Designing a minibinder against a divalent cation tolerance protein

The target is a divalent cation tolerance protein from Alphaproteobacteria.

Target sequence: MSLPSPETALFHGEPAYRVAVQVPEADEARLRAAILAADSLKYGDYDSVTFTTQPGIQRYRSLGTGRNAPSGGVVEVPCAELAFLVPRDPAVLTQVLQAIHQVHPYEEPVVVVTEALRTRHVPGSVEDNPNKFWNRPEADWVPGDLRTAGPAGDKS

Starting binder: GEEEERKEKAMEEAAILLAIAFAKAGKVSGDDEKSKEKVEELKERFEELWDESDGGDADYVLEEFGIAANELLNQ

Folding the sequences together gives this model.
């Protein structure tokens, strides 16, 4: 059963896979680099689009049937969740999952894939909306090194 | 020193990223002259990125390298 694909003057729906990976904080950047080597993670006029949470707590018990000895009880490990979207294309998904499994530090990484609908904006549809960043001062949303006027526009 | 050690580790990790990008392309590095040229171009790109970071941010270098490898081999 597929998700609906709503369409309005503001946006349209686009099919995707959402991939979420639990990863230790120290390994997150390397994992992200590996994913980007496998896919550009394009989202409209942007690429390399990911989201990483603050670390939470992963809990498990080792049963001793893999590479780790039995833990005796539940262990707690700080982990972040790295999430991103890829096109709903099984070949792209497989390539990204292979990259994750090649680089992830765990024997059994926790990876969840869900079918998703992502929204794509309709260009020009809300141009005059005062809440949009391009209708606000650049200081609200543009990093200092990318601003068109630059810091030199200040009085000296 | 410490910077040389960090750079050497980053280069080993960059080789893994390169292998991932080649696997996506359905190729193995060094299979032909075009692939060898691309590998040399990416080695130069790694050095540029490392120099831009002033030897300080291997995570930044590796992220940018992964992007570059995918672009050169698959775009």
């Amino acid at each position: 059963m597929s998700l609906p694909s709503p369409e309005t003057a503001l946006f349209h729906g686009e099919p995707a896979y959402r991939v979420a990976v639990q990863v230790p904080e120290a390994d997150e950047a390397r994992l992200r680099a590996a994913i980007l080597a496998a896919d550009s993670l394009k989202y409209g006029d942007y690429d390399s689009v990911t989201f990483t949470t603050q670390p939470g707590i992963q809990r498990y018990r080792s049963l001793g049937t893999g590479r780790n000895a039995p833990s005796g009880g539940v262990v707690e490990v700080p982990c972040a969740e790295l999430a991103f979207l890829v096109p709903r294309d099984p070949a792209v998904l497989t390539q990204v999952l292979q990259a994750i499994h090649q680089v992830h530090p765990y024997e059994e990484p926790v990876v969840v894939v869900t079918e998703a609908l992502r929204t794509r904006h309709v260009p020009g549809s809300v141009e005059d909306n005062p809440n949009k960043f391009w209708n606000r001062p650049e200081a609200d949303w543009v990093p200092g090194d990318l601003r068109t006027a630059g810091p030199a526009g200040d009085k000296s | 020193g410490e910077e040389e050690e960090r750079k050497e580790k980053a280069m080993e990790e960059a080789a893994i990223l390169l292998a991932i990008a080649f696997a996506k392309a359905g190729k193995v590095s060094g299979d032909d002259e075009k692939s060898k040229e691309k590998v040399e171009e990416l080695k130069e790109r790694f050095e540029e990125l490392w120099d831009e970071s002033d030897g300080g941010d291997a995570d930044y270098v590796l992220e940018e390298f992964g992007i570059a490898a995918n672009e050169l081999l698959n775009q």

Every structure here is a model, and each verdict comes from a computed assessment of the interface, with no affinity measured.

We begin by changing the binder's glycine 66 to leucine and asparagine 70 to aspartate. The calculation strongly disfavors this variant and finds no reliable pose. Gly66 lies just against the target's Ala33, Leu36 and Ala37, where leucine may not fit, and aspartate brings charge to a position that rested on Ala37. The starting binder remains our parent sequence, the best so far.

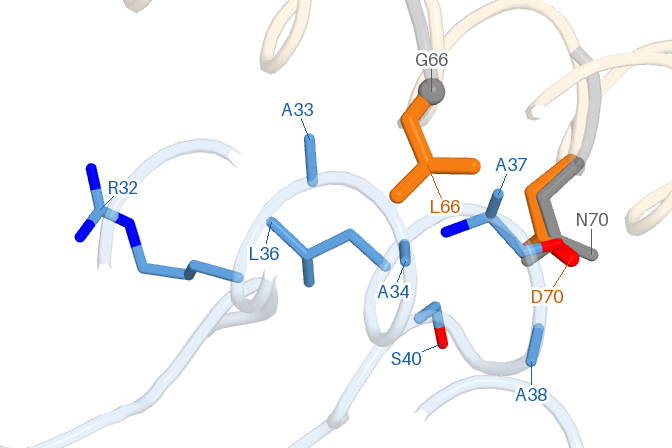
The swaps to Leu66 and Asp70 are laid onto the parent's pose near target Ala33, Leu36 and Ala37, with old side chains gray, new ones orange and target residues blue. In every panel, a dashed line is a polar contact in that particular model; the description keeps to bonds found in a majority of the models.

Next come leucine 17 to glycine and isoleucine 20 to leucine. Predicted affinity falls sharply, and the placement becomes uncertain. Leu17 covered the target's Ala33 and Ala34, and Ile20 its Ala34, Ala37, Ala38 and Ala99. Alanines offer only small methyl groups, so this patch probably relies on the binder for well-shaped nonpolar bulk.

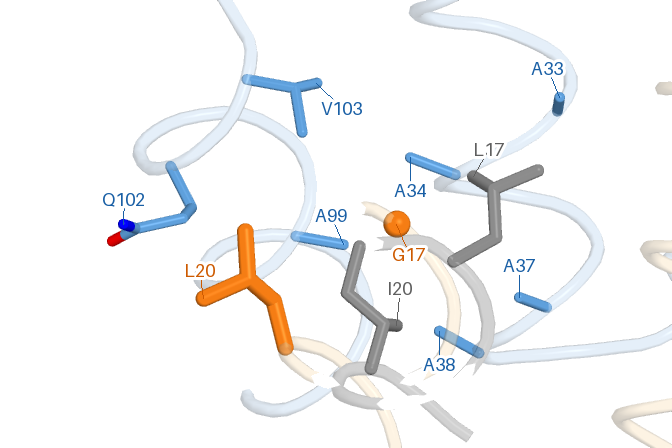
The swaps to Gly17 and Leu20 appear with target Ala33, Ala34, Ala37, Ala38 and Ala99.

Glutamate 13 to asparagine, with isoleucine 20 to threonine, is predicted to be very damaging. No dependable complex emerges. Asparagine may be too short to lie along the target's Arg30 as Glu13 did, and threonine brings a hydroxyl to the greasy alanine patch.

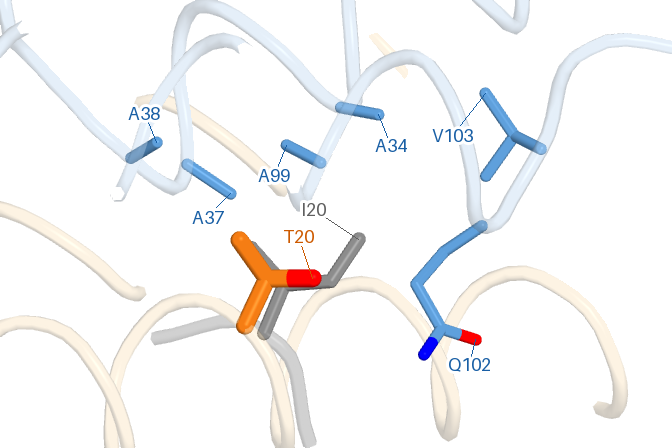
The swap to Thr20 is shown with target Ala34, Ala37, Ala38 and Ala99.

Now take glutamate 13 to glutamine and leucine 62 to aspartate. This pair is heavily disfavored, again without a trustworthy pose. Glutamine removes a negative charge beside the target's Arg30, while aspartate puts one where Leu62 grazed the target's Ala33. Either could be costly.

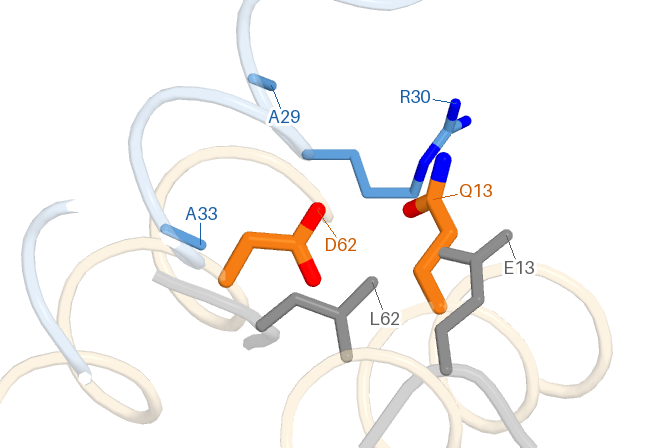
The swaps to Gln13 and Asp62 appear with target Ala29, Arg30 and Ala33.

We change lysine 24 to alanine and lysine 36 to glutamate. The calculation favors this variant, and it becomes the parent sequence. Lys24 made a salt bridge to the target's Asp39 and a hydrogen bond to the backbone of Ala38. Ala24 gives up both, but still sits against Ala38 and Gln95, and its backbone bonds to Gln95. The binder's Asn70 also gains a hydrogen bond to the target's Ala37 backbone and contact with Asp39. Perhaps the smaller residue lets the helices settle better, though Glu36, away from the interface, may contribute.

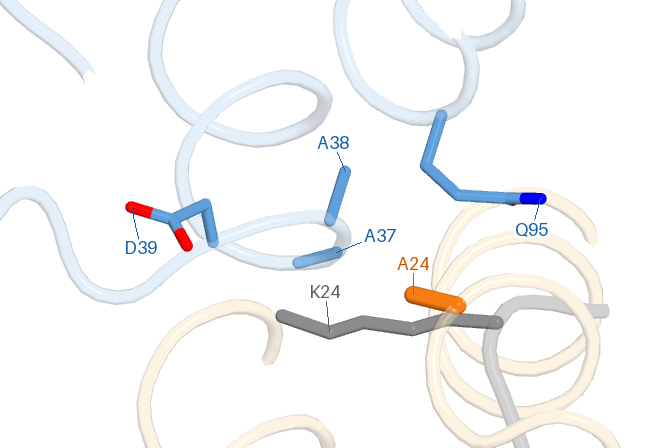
The swap to Ala24 is shown with target Ala38, Asp39 and Gln95.

Glutamate 13 to phenylalanine, with isoleucine 16 to glutamate, is predicted to boost binding, so we carry both forward. Glu13 rested on the target's Arg30 alone, whereas Phe13 spans Arg30 and Val103. An aromatic ring plausibly suits both the long arginine and the nonpolar valine. Ile16 only brushed Val103, and Glu16 brushes it and Gln102. The two swaps share the credit.

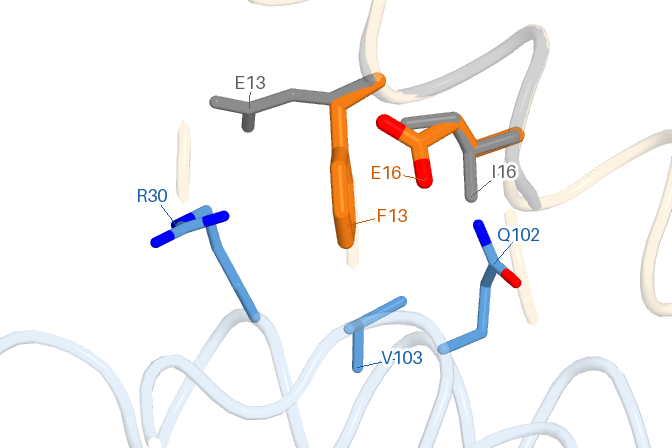
The swaps to Phe13 and Glu16 appear with target Arg30, Gln102 and Val103.

Then we try alanine 23 to asparagine and lysine 43 to aspartate. They are predicted to be harmless but no real gain, so the parent sequence stays. Asn23 turns a faint touch on the target's Gln95 into a hydrogen bond, while position 43 has no lasting contact either way. Such a bond may merely replace one with water.

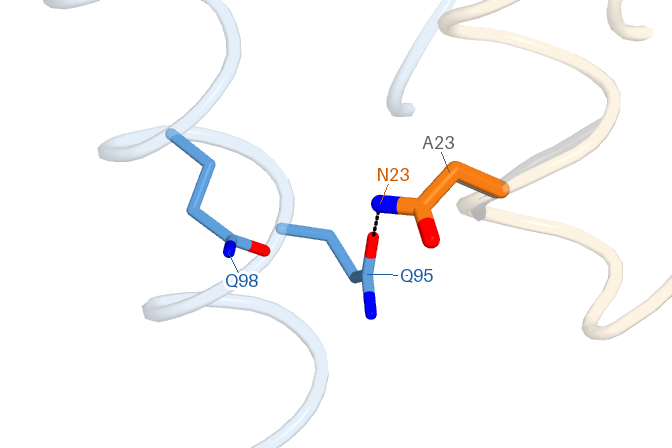
The swap to Asn23 is shown with target Gln95 and Gln98.

With phenylalanine 13 to glutamine and alanine 23 to tyrosine, predicted affinity falls steeply. The model cannot place the binder with confidence. Glutamine removes the ring that covered the target's Arg30 and Val103, and tyrosine may crowd the edge near Gln95.

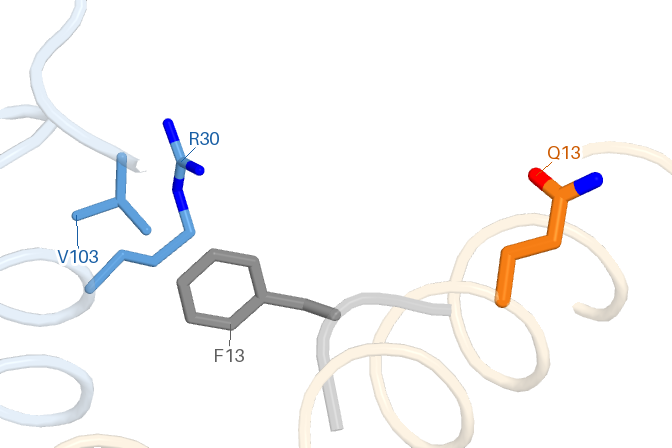
The swap to Gln13 is laid onto the parent's pose beside target Arg30 and Val103.

Leucine 17 to lysine, with glutamate 63 to glutamine, is predicted to be very harmful. The pose is again unreliable. Lysine puts a charge where leucine covered the target's Ala33, Ala34 and Ala37, and neutral glutamine cannot keep Glu63's salt bridge to the target's Arg32.

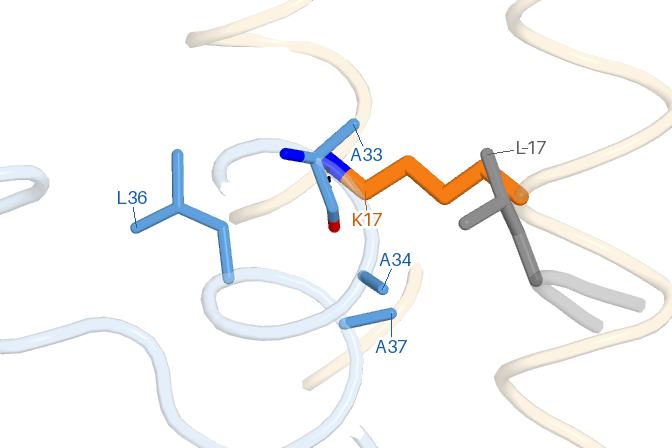
The swap to Lys17 is shown with target Ala33, Ala34 and Ala37.

Consider glutamate 63 to histidine and asparagine 70 to isoleucine. The calculation strongly disfavors them and settles on no convincing arrangement. Histidine lacks the negative charge that paired with the target's Arg32, and isoleucine has no amide to bond with the Ala37 backbone. Two polar anchors are probably lost at once.

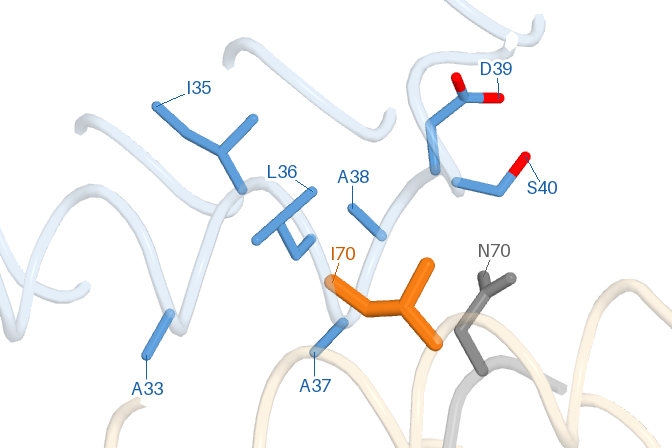
The swap to Ile70 is laid onto the parent's pose near target Ala37, Ala38 and Asp39.

Alanine 21 to serine and alanine 24 to aspartate are together predicted to diminish binding greatly. Yet Ser21 turns a light touch on the target's Ala37 into a bond with its backbone, Asp24 keeps the packing on Ala38 and Gln95, and the binder's Asn70 gains a bond to the Ala38 backbone. These contacts don't explain the loss. Possible costs are shedding water from the new polar groups and repulsion from the target's Asp39.

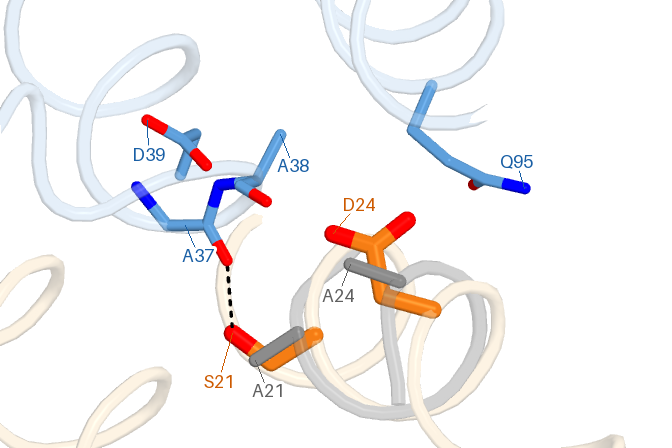
The swaps to Ser21 and Asp24 appear with target Ala37, Ala38, Asp39 and Gln95.

We move to phenylalanine 13 to tryptophan and alanine 23 to leucine, a variant predicted to be harmful. Trp13 stays on the target's Arg30 but loses Val103, suggesting that the larger ring fits less well. Leu23 only skims Gln95 and Gln98, little more than alanine did.

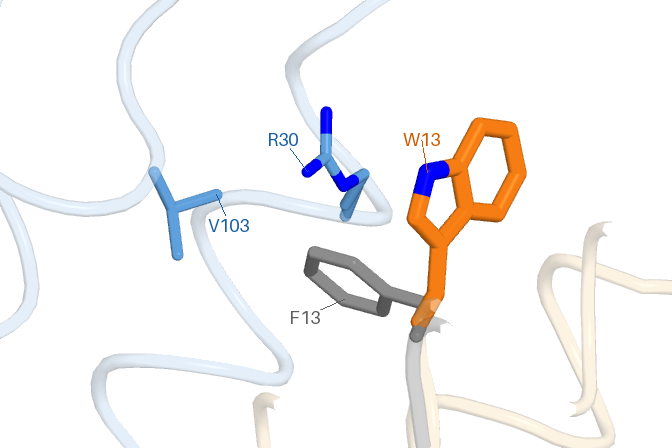
The swap to Trp13 is shown with target Arg30 and Val103.

Pair alanine 23 to leucine with glycine 66 to valine, and predicted affinity falls far, with no credible pose. Leu23 still allowed a pose in the previous variant, so suspicion rests on Val66. As with leucine earlier, there may be too little room against the target's Ala33, Leu36 and Ala37.

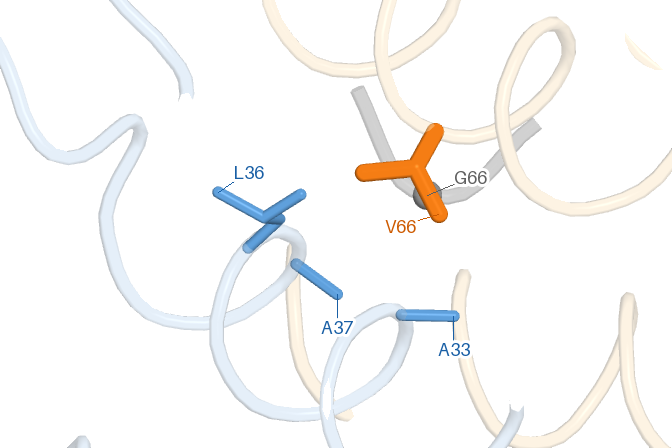
The swap to Val66 is shown with target Ala33, Leu36 and Ala37.

Isoleucine 20 to valine, with aspartate 59 to alanine, is predicted to be highly damaging. Val20, one carbon shorter, keeps the target's Ala37, Ala38 and Ala99 but lets go of Ala34. Ala59 hardly reaches the target's Ala29, on which aspartate rested. Both contacts thin out, though that seems little for so large a drop.

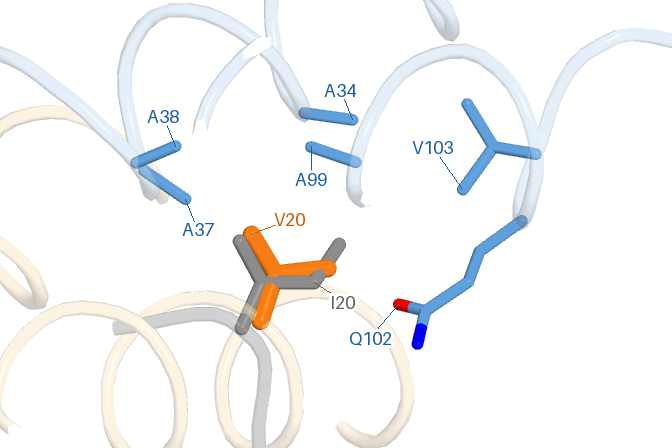
The swap to Val20 appears with target Ala34, Ala37, Ala38 and Ala99.

Next we change phenylalanine 13 to leucine and leucine 17 to alanine. This is strongly disfavored by the calculation, which leaves the pose unresolved. Both residues stay nonpolar but shrink, presumably covering less of the target's Arg30 and Val103, and of its Ala33, Ala34 and Ala37.

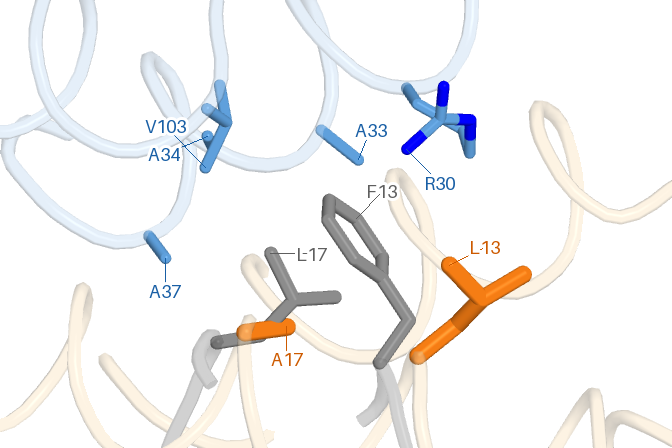
The swaps to Leu13 and Ala17 are laid onto the parent's pose with target Arg30, Ala33, Ala34, Ala37 and Val103.

Serine 29 to proline and leucine 73 to alanine are predicted to be advantageous, and give us a new parent sequence. Neither position holds a steady target contact before or after. Elsewhere, the binder's Glu16 gains a hydrogen bond to the target's Gln102, while Ile20 loses Ala34, so that contact seems dispensable. Proline may stiffen its loop, or trimming the third helix may shift the fold, but the contacts leave the cause open.

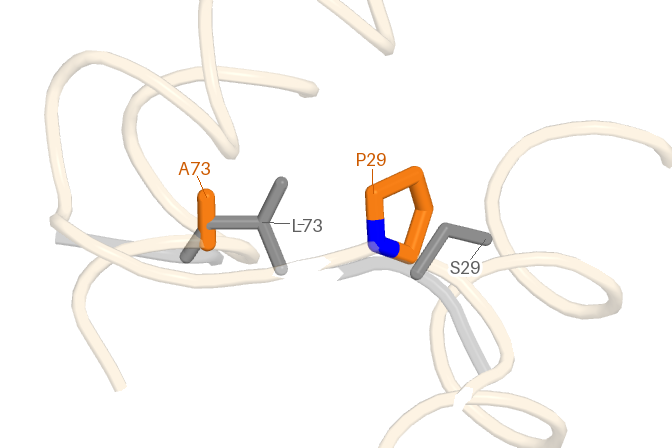
The swaps to Pro29 and Ala73 are shown, with no target residue close enough to draw.

With isoleucine 20 to valine and glutamate 63 to arginine, predicted affinity plunges, and no pose is dependable. Valine offers less bulk to the target's Ala37, Ala38 and Ala99. Arginine, facing the target's Arg32, probably turns an attraction into a repulsion.

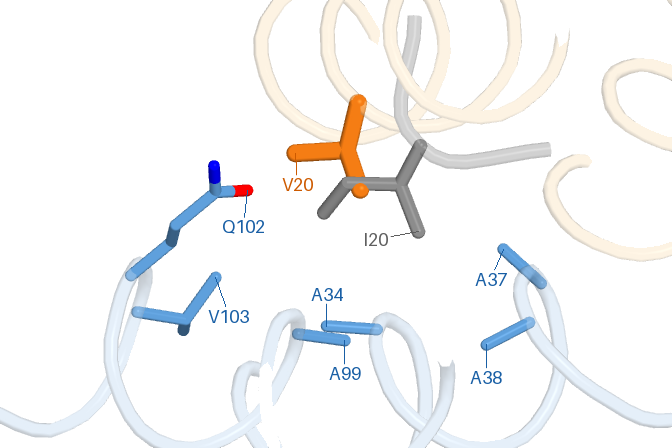
The swap to Val20 is drawn among target Ala37, Ala38 and Ala99.

Phenylalanine 22 to leucine, with valine 28 to serine, is disfavored by the calculation, so the parent sequence stands. Neither position steadily touches the target in either form, so the contacts offer no explanation. Losing nonpolar bulk may loosen the binder's own fold.

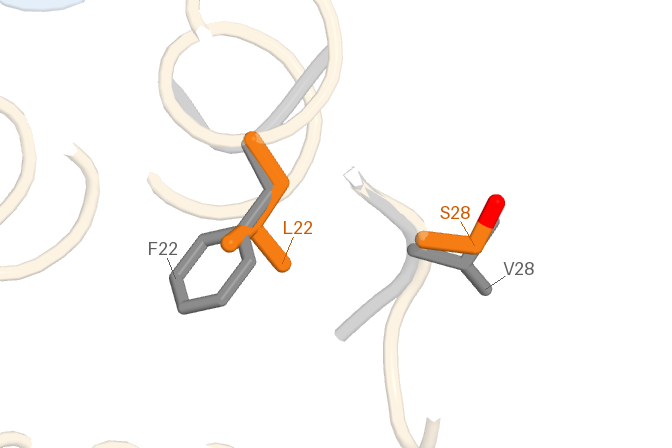
The swaps to Leu22 and Ser28 are shown, with no target residue near enough to draw.

The best design therefore carries Phe13, Glu16, Ala24, Pro29, Glu36 and Ala73. It is predicted to bind far better than the start, with a confidently modelled interface.

Final binder: GEEEERKEKAMEFAAELLAIAFAAAGKVPGDDEKSEEKVEELKERFEELWDESDGGDADYVLEEFGIAANELANQ

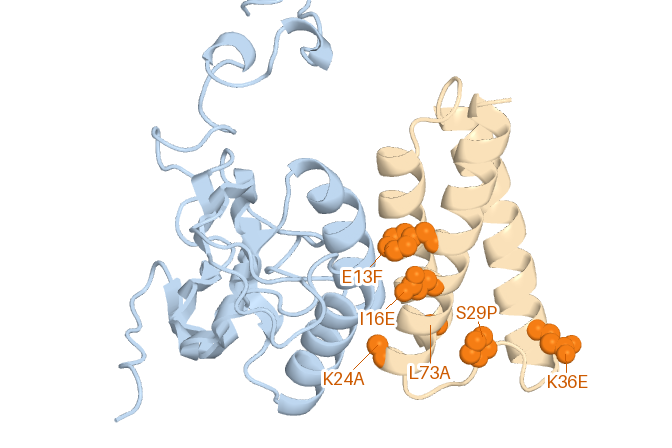
The final complex shows the target in pale blue and the binder in pale orange, with side chains that differ from the start as orange spheres.

So what does this target want? Since the swaps came in pairs, each preference is an inference. On the binder's first helix, the predictions favor nonpolar cover for the target's alanine patch: Leu17 over Ala33, Ala34 and Ala37, and Ile20 over Ala37, Ala38 and Ala99. They favor phenylalanine at 13, reaching the target's Arg30 and Val103, glutamate at 16 beside its Gln102, and alanines at 21 and 24.

On the third helix, they favor keeping the binder's Glu63 against the target's Arg32, Asn70 bonded to its Ala37 backbone, Asp59 on its Ala29 and glycine in the tight spot at 66. The binder's Ile67 rests on the target's Leu36, and its Glu71 sits near the like-charged Asp47, but neither was varied.

The predictions argue against shrinking 13, 17 or 20, putting polar groups on the alanine patch, adding bulk at 66 and removing the negative charge at 63. An extra hydrogen bond is no guarantee of a predicted gain, and residues away from the interface matter too.